# Mutating a nanobody against a NifU domain protein

The target is the NIF system FeS cluster assembly NifU N-terminal domain-containing protein from Campylobacterota.

Target sequence: MENTLNQEIIEHLMHPKNYGPLENPTGVGVGHSEESGEFVIFYLSCEAETLNGVGYATNGCHDTVVLGSMFTEMIKGETLSYAAAAAEKLREKVAQGPAKQQACAQMVLTAFEAAQINQRHRHEGSDEELHAIEIDMKCEVEG

Starting nanobody, numbered sequentially rather than by an antibody scheme: QVQLVESGGGLVQPGRSLRLSCAASGYTFIIIYMAWYRQAPGKQRELVASIIGDSLTRYADSVKGRFTISRDNGKNTVYLQMNSLKPEDTAVYYCNVNPSPYWGQGTQVTVSS

In silico complex, binder last:
């Protein structure tokens, strides 16, 4: 994030969009850090390659809450192809910012990747509840 | 209306065991994260143990090797098996799910000689 006083960021912090589980997700993914104990859970619901629903939950910091809110709003109702492009744009946007924001974005995006893996596994007949990806990073906190 | 009901607390001597249960009801969503927290008088609430899905567990250093978290996938119930209890384990124990700002009354565990 380039400016801590950006009105868009403040709106997502005060009123996070898409926070919480979905009732009938088609994929559930977790990005987690063993070192910090932080995690993001990402819920998606796809029909014909369209993200009809998205949700997320986290025990992470405010930056993670904001990044989850922004990313899920960007991709809700869009195709998986659009979502992949949006993920790359988010990485580019945070790459010039603090390392903490980069780590928090990586948590969100990794959870999204894991959710897509779980969805693929379910289509292949798996009964797994979720897919989890461990992340070797620190969302540094003194929050 | 979602409910979390903690049970299984009590007064026990050091070195004994207790098993806590938390039943979650009123949920229409899949519960992914379940955890036990505890709070002693005058202290902040702290994570004791958590489980994500059916196998990704995490423990506070002070309870590793003595406490085991588990869940019953079919019943949205989480358990905390507490062995080798010490006086410093005395606290009110709470469960939490899918990180939530809502906390119940908890269950009191008192370890006293």
């Amino acid at each position: 994030m380039e400016n801590t006083l950006n009105q868009e960021i403040i709106e997502h912090l005060m009123h996070p969009k898409n926070y919480g589980p979905l009732e009938n997700p088609t994929g559930v993914g977790v990005g987690h850090s063993e070192e910090s104990g932080e995690f993001v859970i990402f819920y998606l619901s796809c029909e014909a390659e369209t993200l009809n629903g998205v949700g997320y939950a986290t025990n992470g910091c405010h930056d993670t809450v904001v990044l989850g809110s922004m990313f899920t709003e960007m991709i809700k109702g869009e195709t998986l192809s659009y979502a992949a492009a949006a993920a790359e744009k988010l990485r580019e946007k945070v790459a010039q910012g603090p390392a903490k924001q980069q780590a928090c974005a990586q948590m969100v995006l990794t959870a999204f990747e894991a959710a897509q893996i779980n969805q693929r596994h379910r289509h292949e007949g798996s009964d797994e509840e979720l897919h989890a990806i461990e992340i070797d990073m620190k969302c540094e906190v003194e929050g | 209306q979602v409910q979390l009901v903690e049970s299984g607390g009590g007064l026990v001597q050091p070195g004994r065991s207790l098993r806590l249960s938390c039943a979650a009801s009123g949920y229409t969503f899949i519960i992914i994260y379940m955890a036990w927290y505890r709070q002693a008088p005058g202290k902040q609430r702290e994570l004791v143990a958590s489980i994500i899905g059916d196998s990704l567990t995490r423990y506070a250093d002070s309870v590793k090797g003595r406490f085991t978290i588990s869940r019953d996938n079919g019943k949205n119930t989480v358990y905390l098996q507490m062995n080798s209890l010490k006086p410093e384990d005395t606290a009110v124990y709470y469960c939490n799910v899918n990180p939530s700002p809502y906390w119940g009354q908890g269950t009191q565990v008192t370890v006293s000689s």

All structures and effects on binding here are computed, not measured, and reflect how a structure prediction model judges the interface.

## 1. R58Y

R58, in the binder's CDR2, hydrogen-bonds to the backbone of target E34 and rests against G37. With tyrosine here, the variant is a better predicted binder and becomes the working design.

Y58 gives up the hydrogen bond and lies against target S36 and G37. Binder P99 gains target Y19 and A57, while binder I32 loses target Y43. Glycine leaves its backbone exposed, and a neutral side chain may settle on that surface more easily than a charged one.

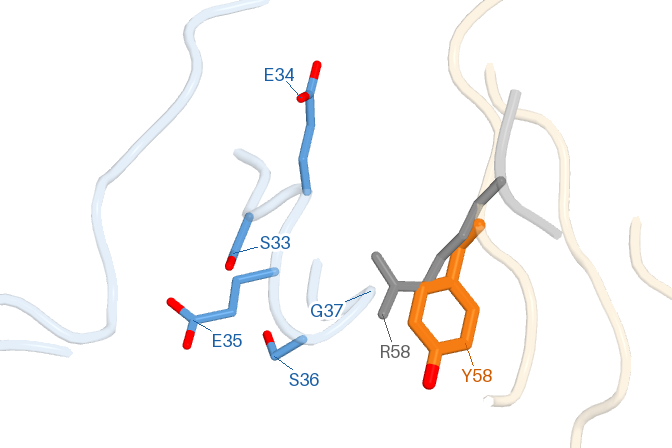
R58Y beside target S33 to G37, with the old side chain gray, the new one orange and target residues blue. Throughout, dashed lines are the polar contacts of just the one model drawn; the text follows the consensus of the predictions, so the two can differ.

## 2. F29L and G53V

F29 in CDR1 rests on target P21, and G53 in CDR2 grazes target L130. The pair makes a far poorer predicted binder.

L29 touches target P21 and E23, and V53 meets target L130, but binder I32 and I52 lose target V28 and F39, respectively. Valine may nudge the loops out of place, though either mutation could be responsible.

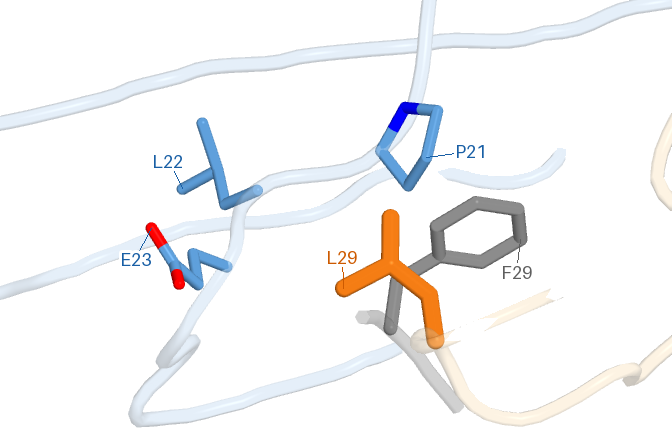
F29L beside target P21, L22 and E23.

## 3. T28D and L56R

T28 in CDR1 only brushes target E23, while L56 in CDR2 leans on target H32. This variant is a poorer predicted binder.

R56 trades H32 for target A132, and D28 stays at the fringe of target E23. The cost could come from losing the histidine contact or from bringing two acids together.

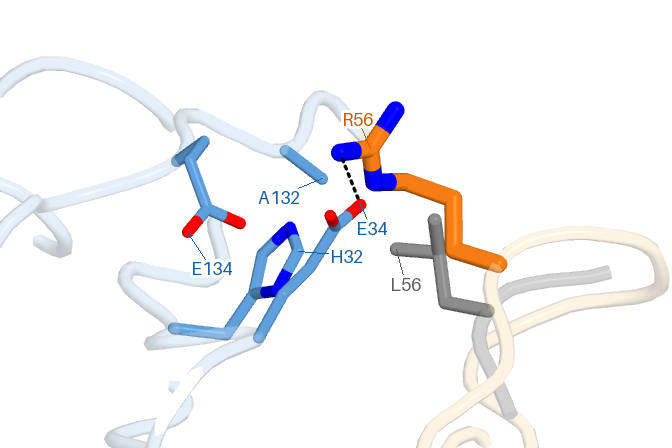
L56R with target H32, E34, A132 and E134.

## 4. L56Y

The binder's leucine against target H32 becomes tyrosine. Predicted binding is about the same, so the working design keeps L56.

Y56 holds target H32 and adds A132, and binder I52 also reaches that histidine. Extra contact does not necessarily bring a predicted gain.

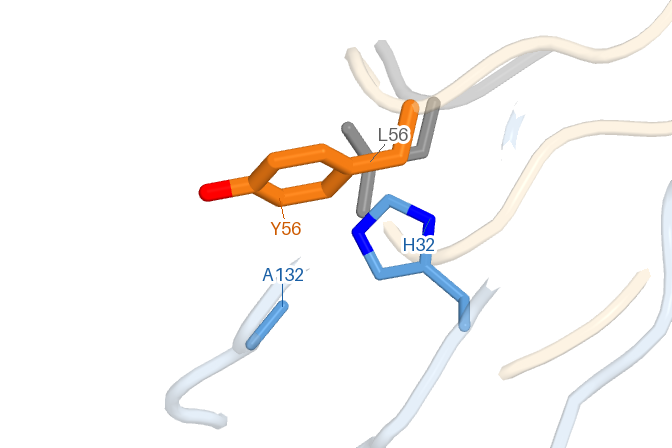
L56Y with target H32 and A132.

## 5. I30L and G53D

I30 in CDR1 lightly touches target E129, as binder G53 does target L130. The result is a much poorer predicted binder.

Both new side chains make fuller contact with those partners, but D53 puts a negative charge near target E129. Repulsion or the loss of glycine's backbone freedom may be to blame, although I30L could contribute.

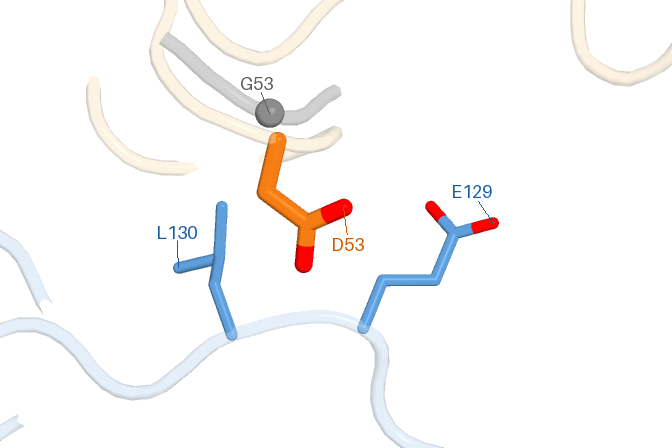
G53D near target E129 and L130.

## 6. L56M

Methionine replaces the binder's leucine beside target H32, giving a poorer predicted binder.

M56 touches target H32 and A132, just as tyrosine does, so the contacts do not explain the drop. A flexible chain may cost more to hold still.

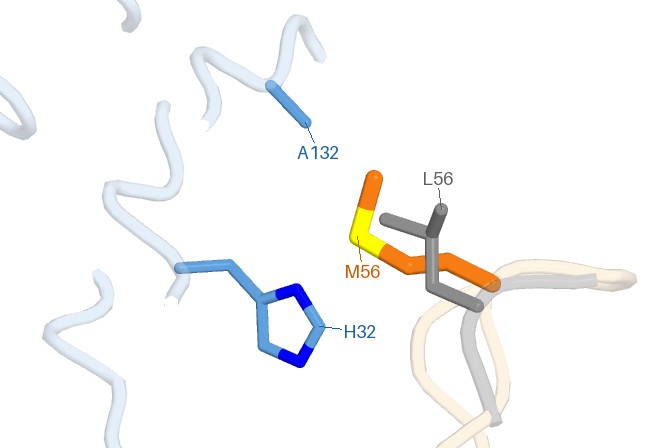
L56M with target H32 and A132.

## 7. I52Y

I52 in CDR2 sits on V30 and F39, hydrophobic residues on the target's strands. Tyrosine makes this a far poorer predicted binder.

The variant cannot be placed reliably on the target, so no new contacts can be read. The site probably lacks room for a large ring with a polar tip.

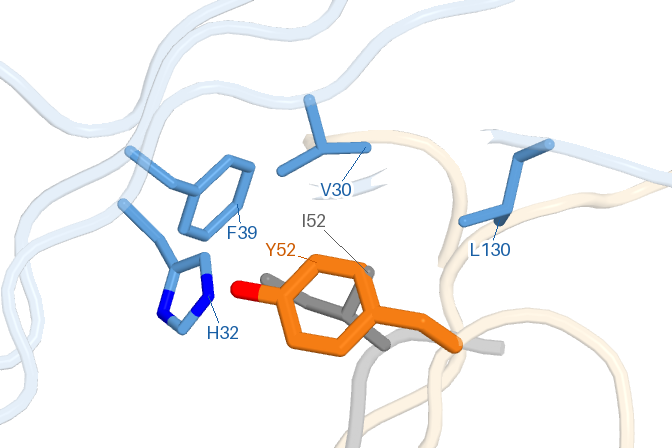
I52Y with target V30, H32, F39 and L130.

## 8. I30E

Binder I30, which skims target E129, becomes glutamate. The variant is neither a better nor a poorer predicted binder, and I30 stays.

E30 lies near the like charge of target E129. Among other shifts, binder Y58 gains a hydrogen bond to the backbone of target S36, and binder I32 trades target L130 for Y43. These changes may offset the repulsion, or water may screen it.

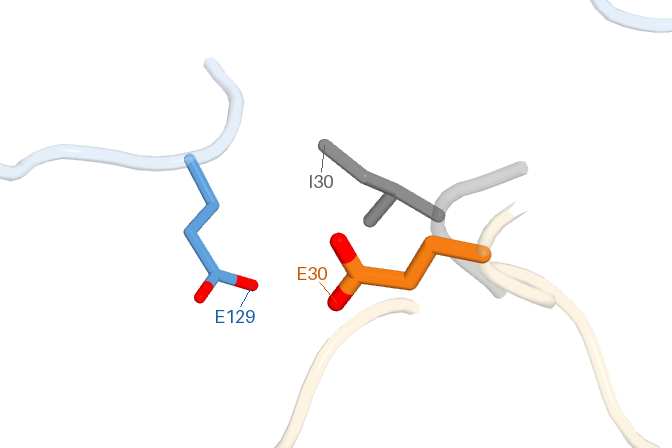
I30E near target E129.

## 9. P99F

P99 in CDR3 contacts target Y19 and A57. Phenylalanine yields a comparable predicted binder and is not carried forward.

F99 lies against target F39, A57 and T58, and CDR1 gains contact with target L22, E23 and P25. Binder Y58 loses target S36, however, so gains and losses may cancel.

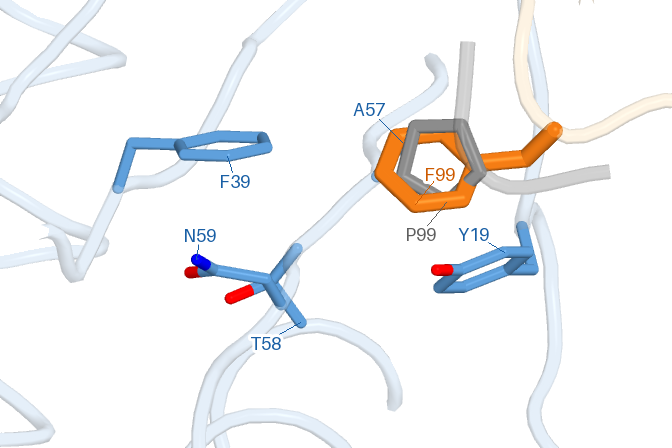
P99F among target Y19, F39, A57, T58 and N59.

## 10. Y33E and Y58F

Y33 in CDR1 rests on target F39, and binder Y58 on target S36 and G37. Together the mutations produce a far poorer predicted binder.

No dependable bound arrangement emerges. Replacing an aromatic partner of target F39 with a charge seems more disruptive than removing a hydroxyl, but the two effects are not separated.

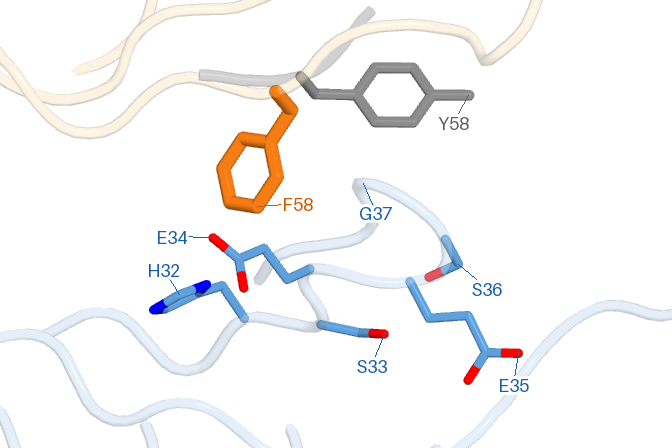
Y58F beside target H32 to G37.

## 11. F29G

This mutation removes the binder's ring from target P21. Predicted binding hardly changes, and the working design retains F29.

G29 makes only glancing contact with target E23, while binder P99 moves from target Y19 and A57 to T58. The ring apparently contributes little overall.

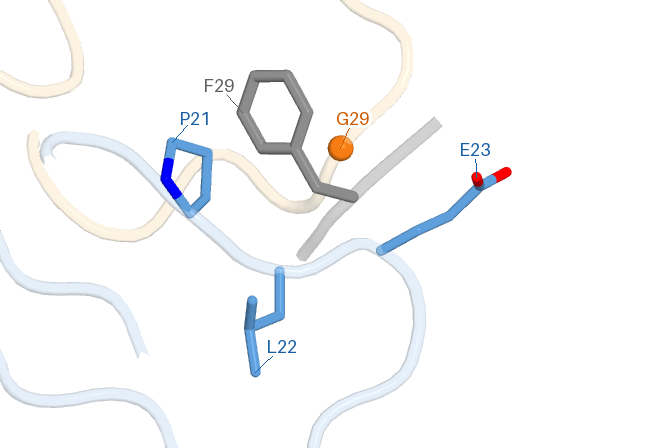
F29G beside target P21, L22 and E23.

## 12. T28I and F29W

Binder T28 brushes target E23, and binder F29 covers target P21. Enlarging both gives a poorer predicted binder.

I28 now presses on target E23, and W29 spans target P21 and E23. Hydrophobic bulk may deprive that glutamate of water without offering a charged partner.

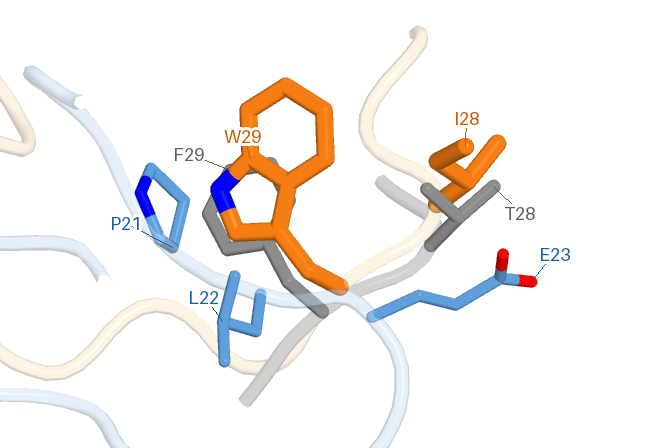
F29W and T28I beside target P21, L22 and E23.

## 13. G53L and P99I

Binder G53 lies at the edge of target L130, while binder P99 meets target Y19 and A57. This is a much poorer predicted binder.

Its position on the target is uncertain. Since position 99 tolerates phenylalanine, suspicion falls on crowding at 53, though the branched isoleucine could also distort CDR3.

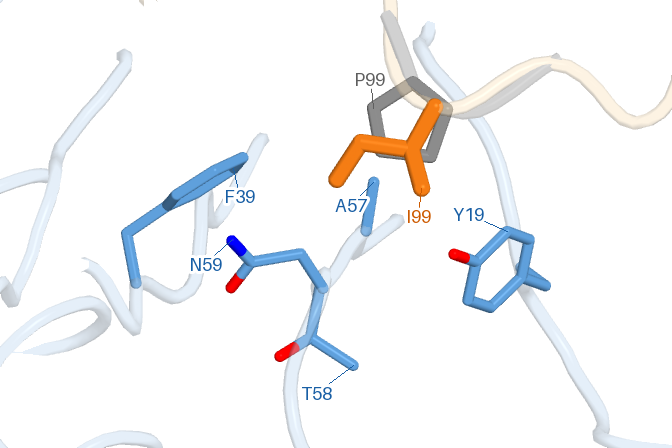
P99I among target Y19, F39, A57, T58 and N59.

## 14. T28N and I52L

Binder T28 grazes target E23, and binder I52 bridges target V30 and F39. A poorer predicted binder results.

N28 hydrogen-bonds to target E23, and the backbone of binder P99 to target Y19, but L52 keeps only target V30. The new bonds may not repay the lost hydrophobic contact. Leucine matches isoleucine in size, yet branches differently.

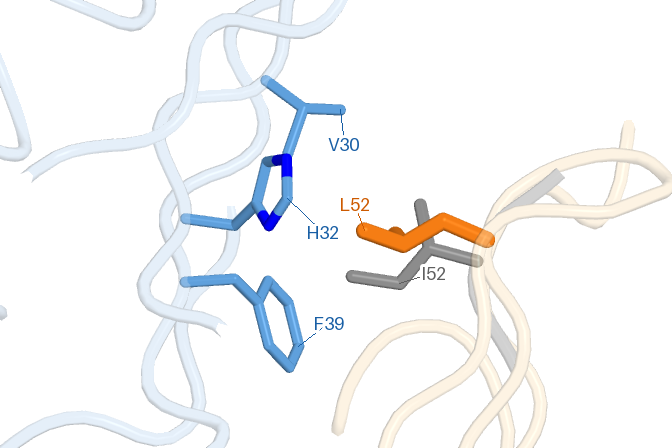
I52L with target V30, H32 and F39.

## 15. T28I and F29L

The binder's T28 and F29, next to target E23 and P21, both become aliphatic. The variant comes out a poorer predicted binder.

I28 scarcely reaches target E23, L29 touches target P21 and E23, and binder P99 loses target Y19. These contacts offer no clear cause. Because F29G is tolerated, losing threonine is the likelier problem.

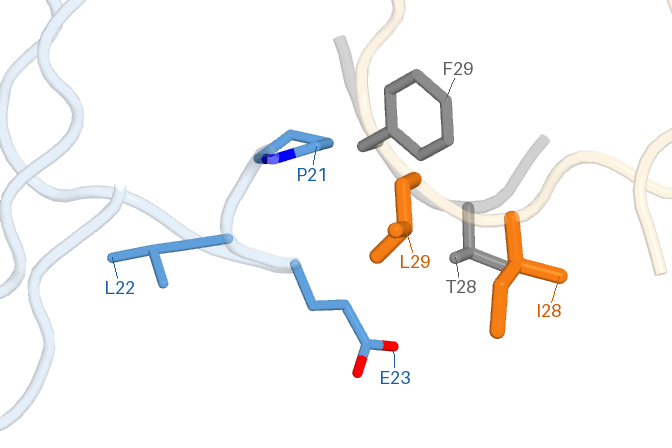
F29L and T28I beside target P21, L22 and E23.

## 16. I52F and Y58R

Binder I52, on target V30 and F39, becomes aromatic, while binder Y58, on target S36 and G37, reverts to arginine. The combination is a far poorer predicted binder.

It has no trustworthy placement. The variant differs from the starting nanobody only by I52F, which again suggests that a ring does not fit there.

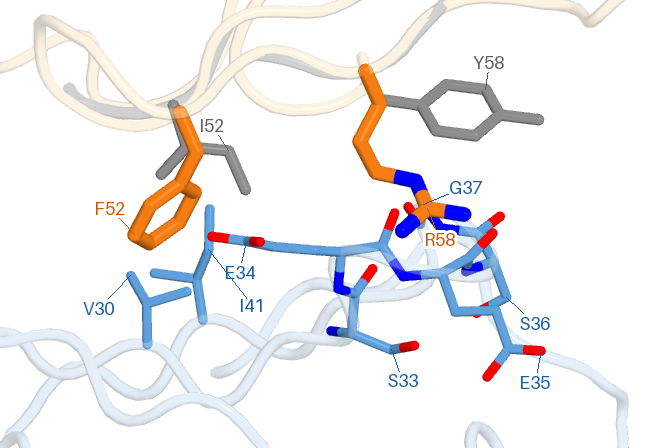
Y58R and I52F, overlaid on the earlier design's pose, with target V30, S33 to G37 and I41.

## 17. I32Y and Y58Q

I32 in CDR1 contacts target V28, I41, E129 and L130, while binder Y58 lies on target S36 and G37. This variant is a better predicted binder and becomes the working design.

Y32 nestles against target V28, Y43 and E129 and hydrogen-bonds to R122 on a target helix. Q58 touches target G37 and hydrogen-bonds to its backbone. Binder F29, I52 and L56 gain target E23, I41 and V30, respectively, while binder P99 loses target Y19 and A57. Both new residues combine packing with a hydrogen bond, which may explain the gain, but neither can be credited alone.

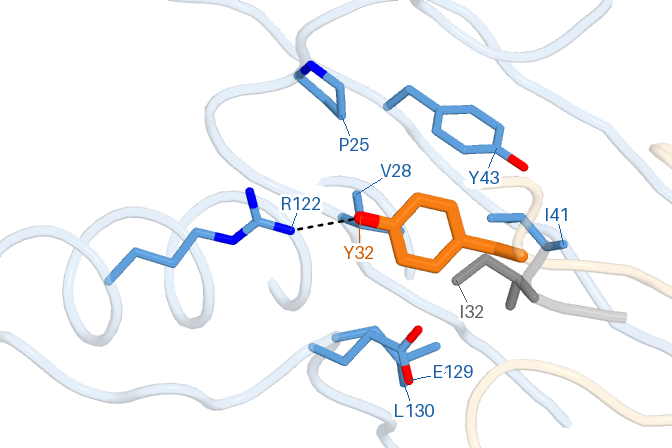
I32Y among target P25, V28, I41, Y43, R122, E129 and L130.

## The final design and what the target wants

The best design carries I32Y and R58Q relative to the starting nanobody and is a far better predicted binder than it. Confidence in the modelled interface is moderate.

Final sequence: QVQLVESGGGLVQPGRSLRLSCAASGYTFIIYYMAWYRQAPGKQRELVASIIGDSLTQYADSVKGRFTISRDNGKNTVYLQMNSLKPEDTAVYYCNVNPSPYWGQGTQVTVSS

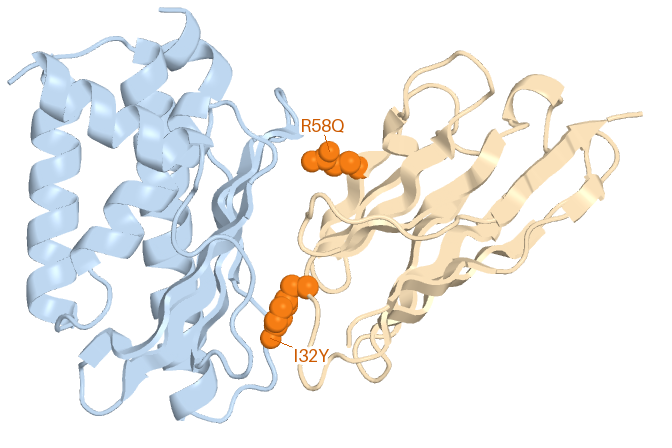
The final complex, with the target pale blue, the binder pale orange and side chains that differ from the start as orange spheres.

The predictions favor hydrophobic coverage of the target's strands. Binder I52 fits target V30, F39 and I41, binder Y33 and P99 also meet target F39, and binder L56 covers target V30 and H32. They also favor tyrosine at binder position 32, reaching target R122, together with a neutral hydrogen-bonding residue at binder position 58 against target G37. Binder positions 29, 30, 56 and 99 each tolerate a substitution without gain.

The predictions disfavor rings at binder position 52 and methionine at 56. Keeping binder T28, Y33 and especially G53 also looks prudent, though that evidence comes only from paired mutations. Further negative charge in CDR2 deserves caution near target E129, which forms a salt bridge with binder framework residue R71 but already lies close to binder D54.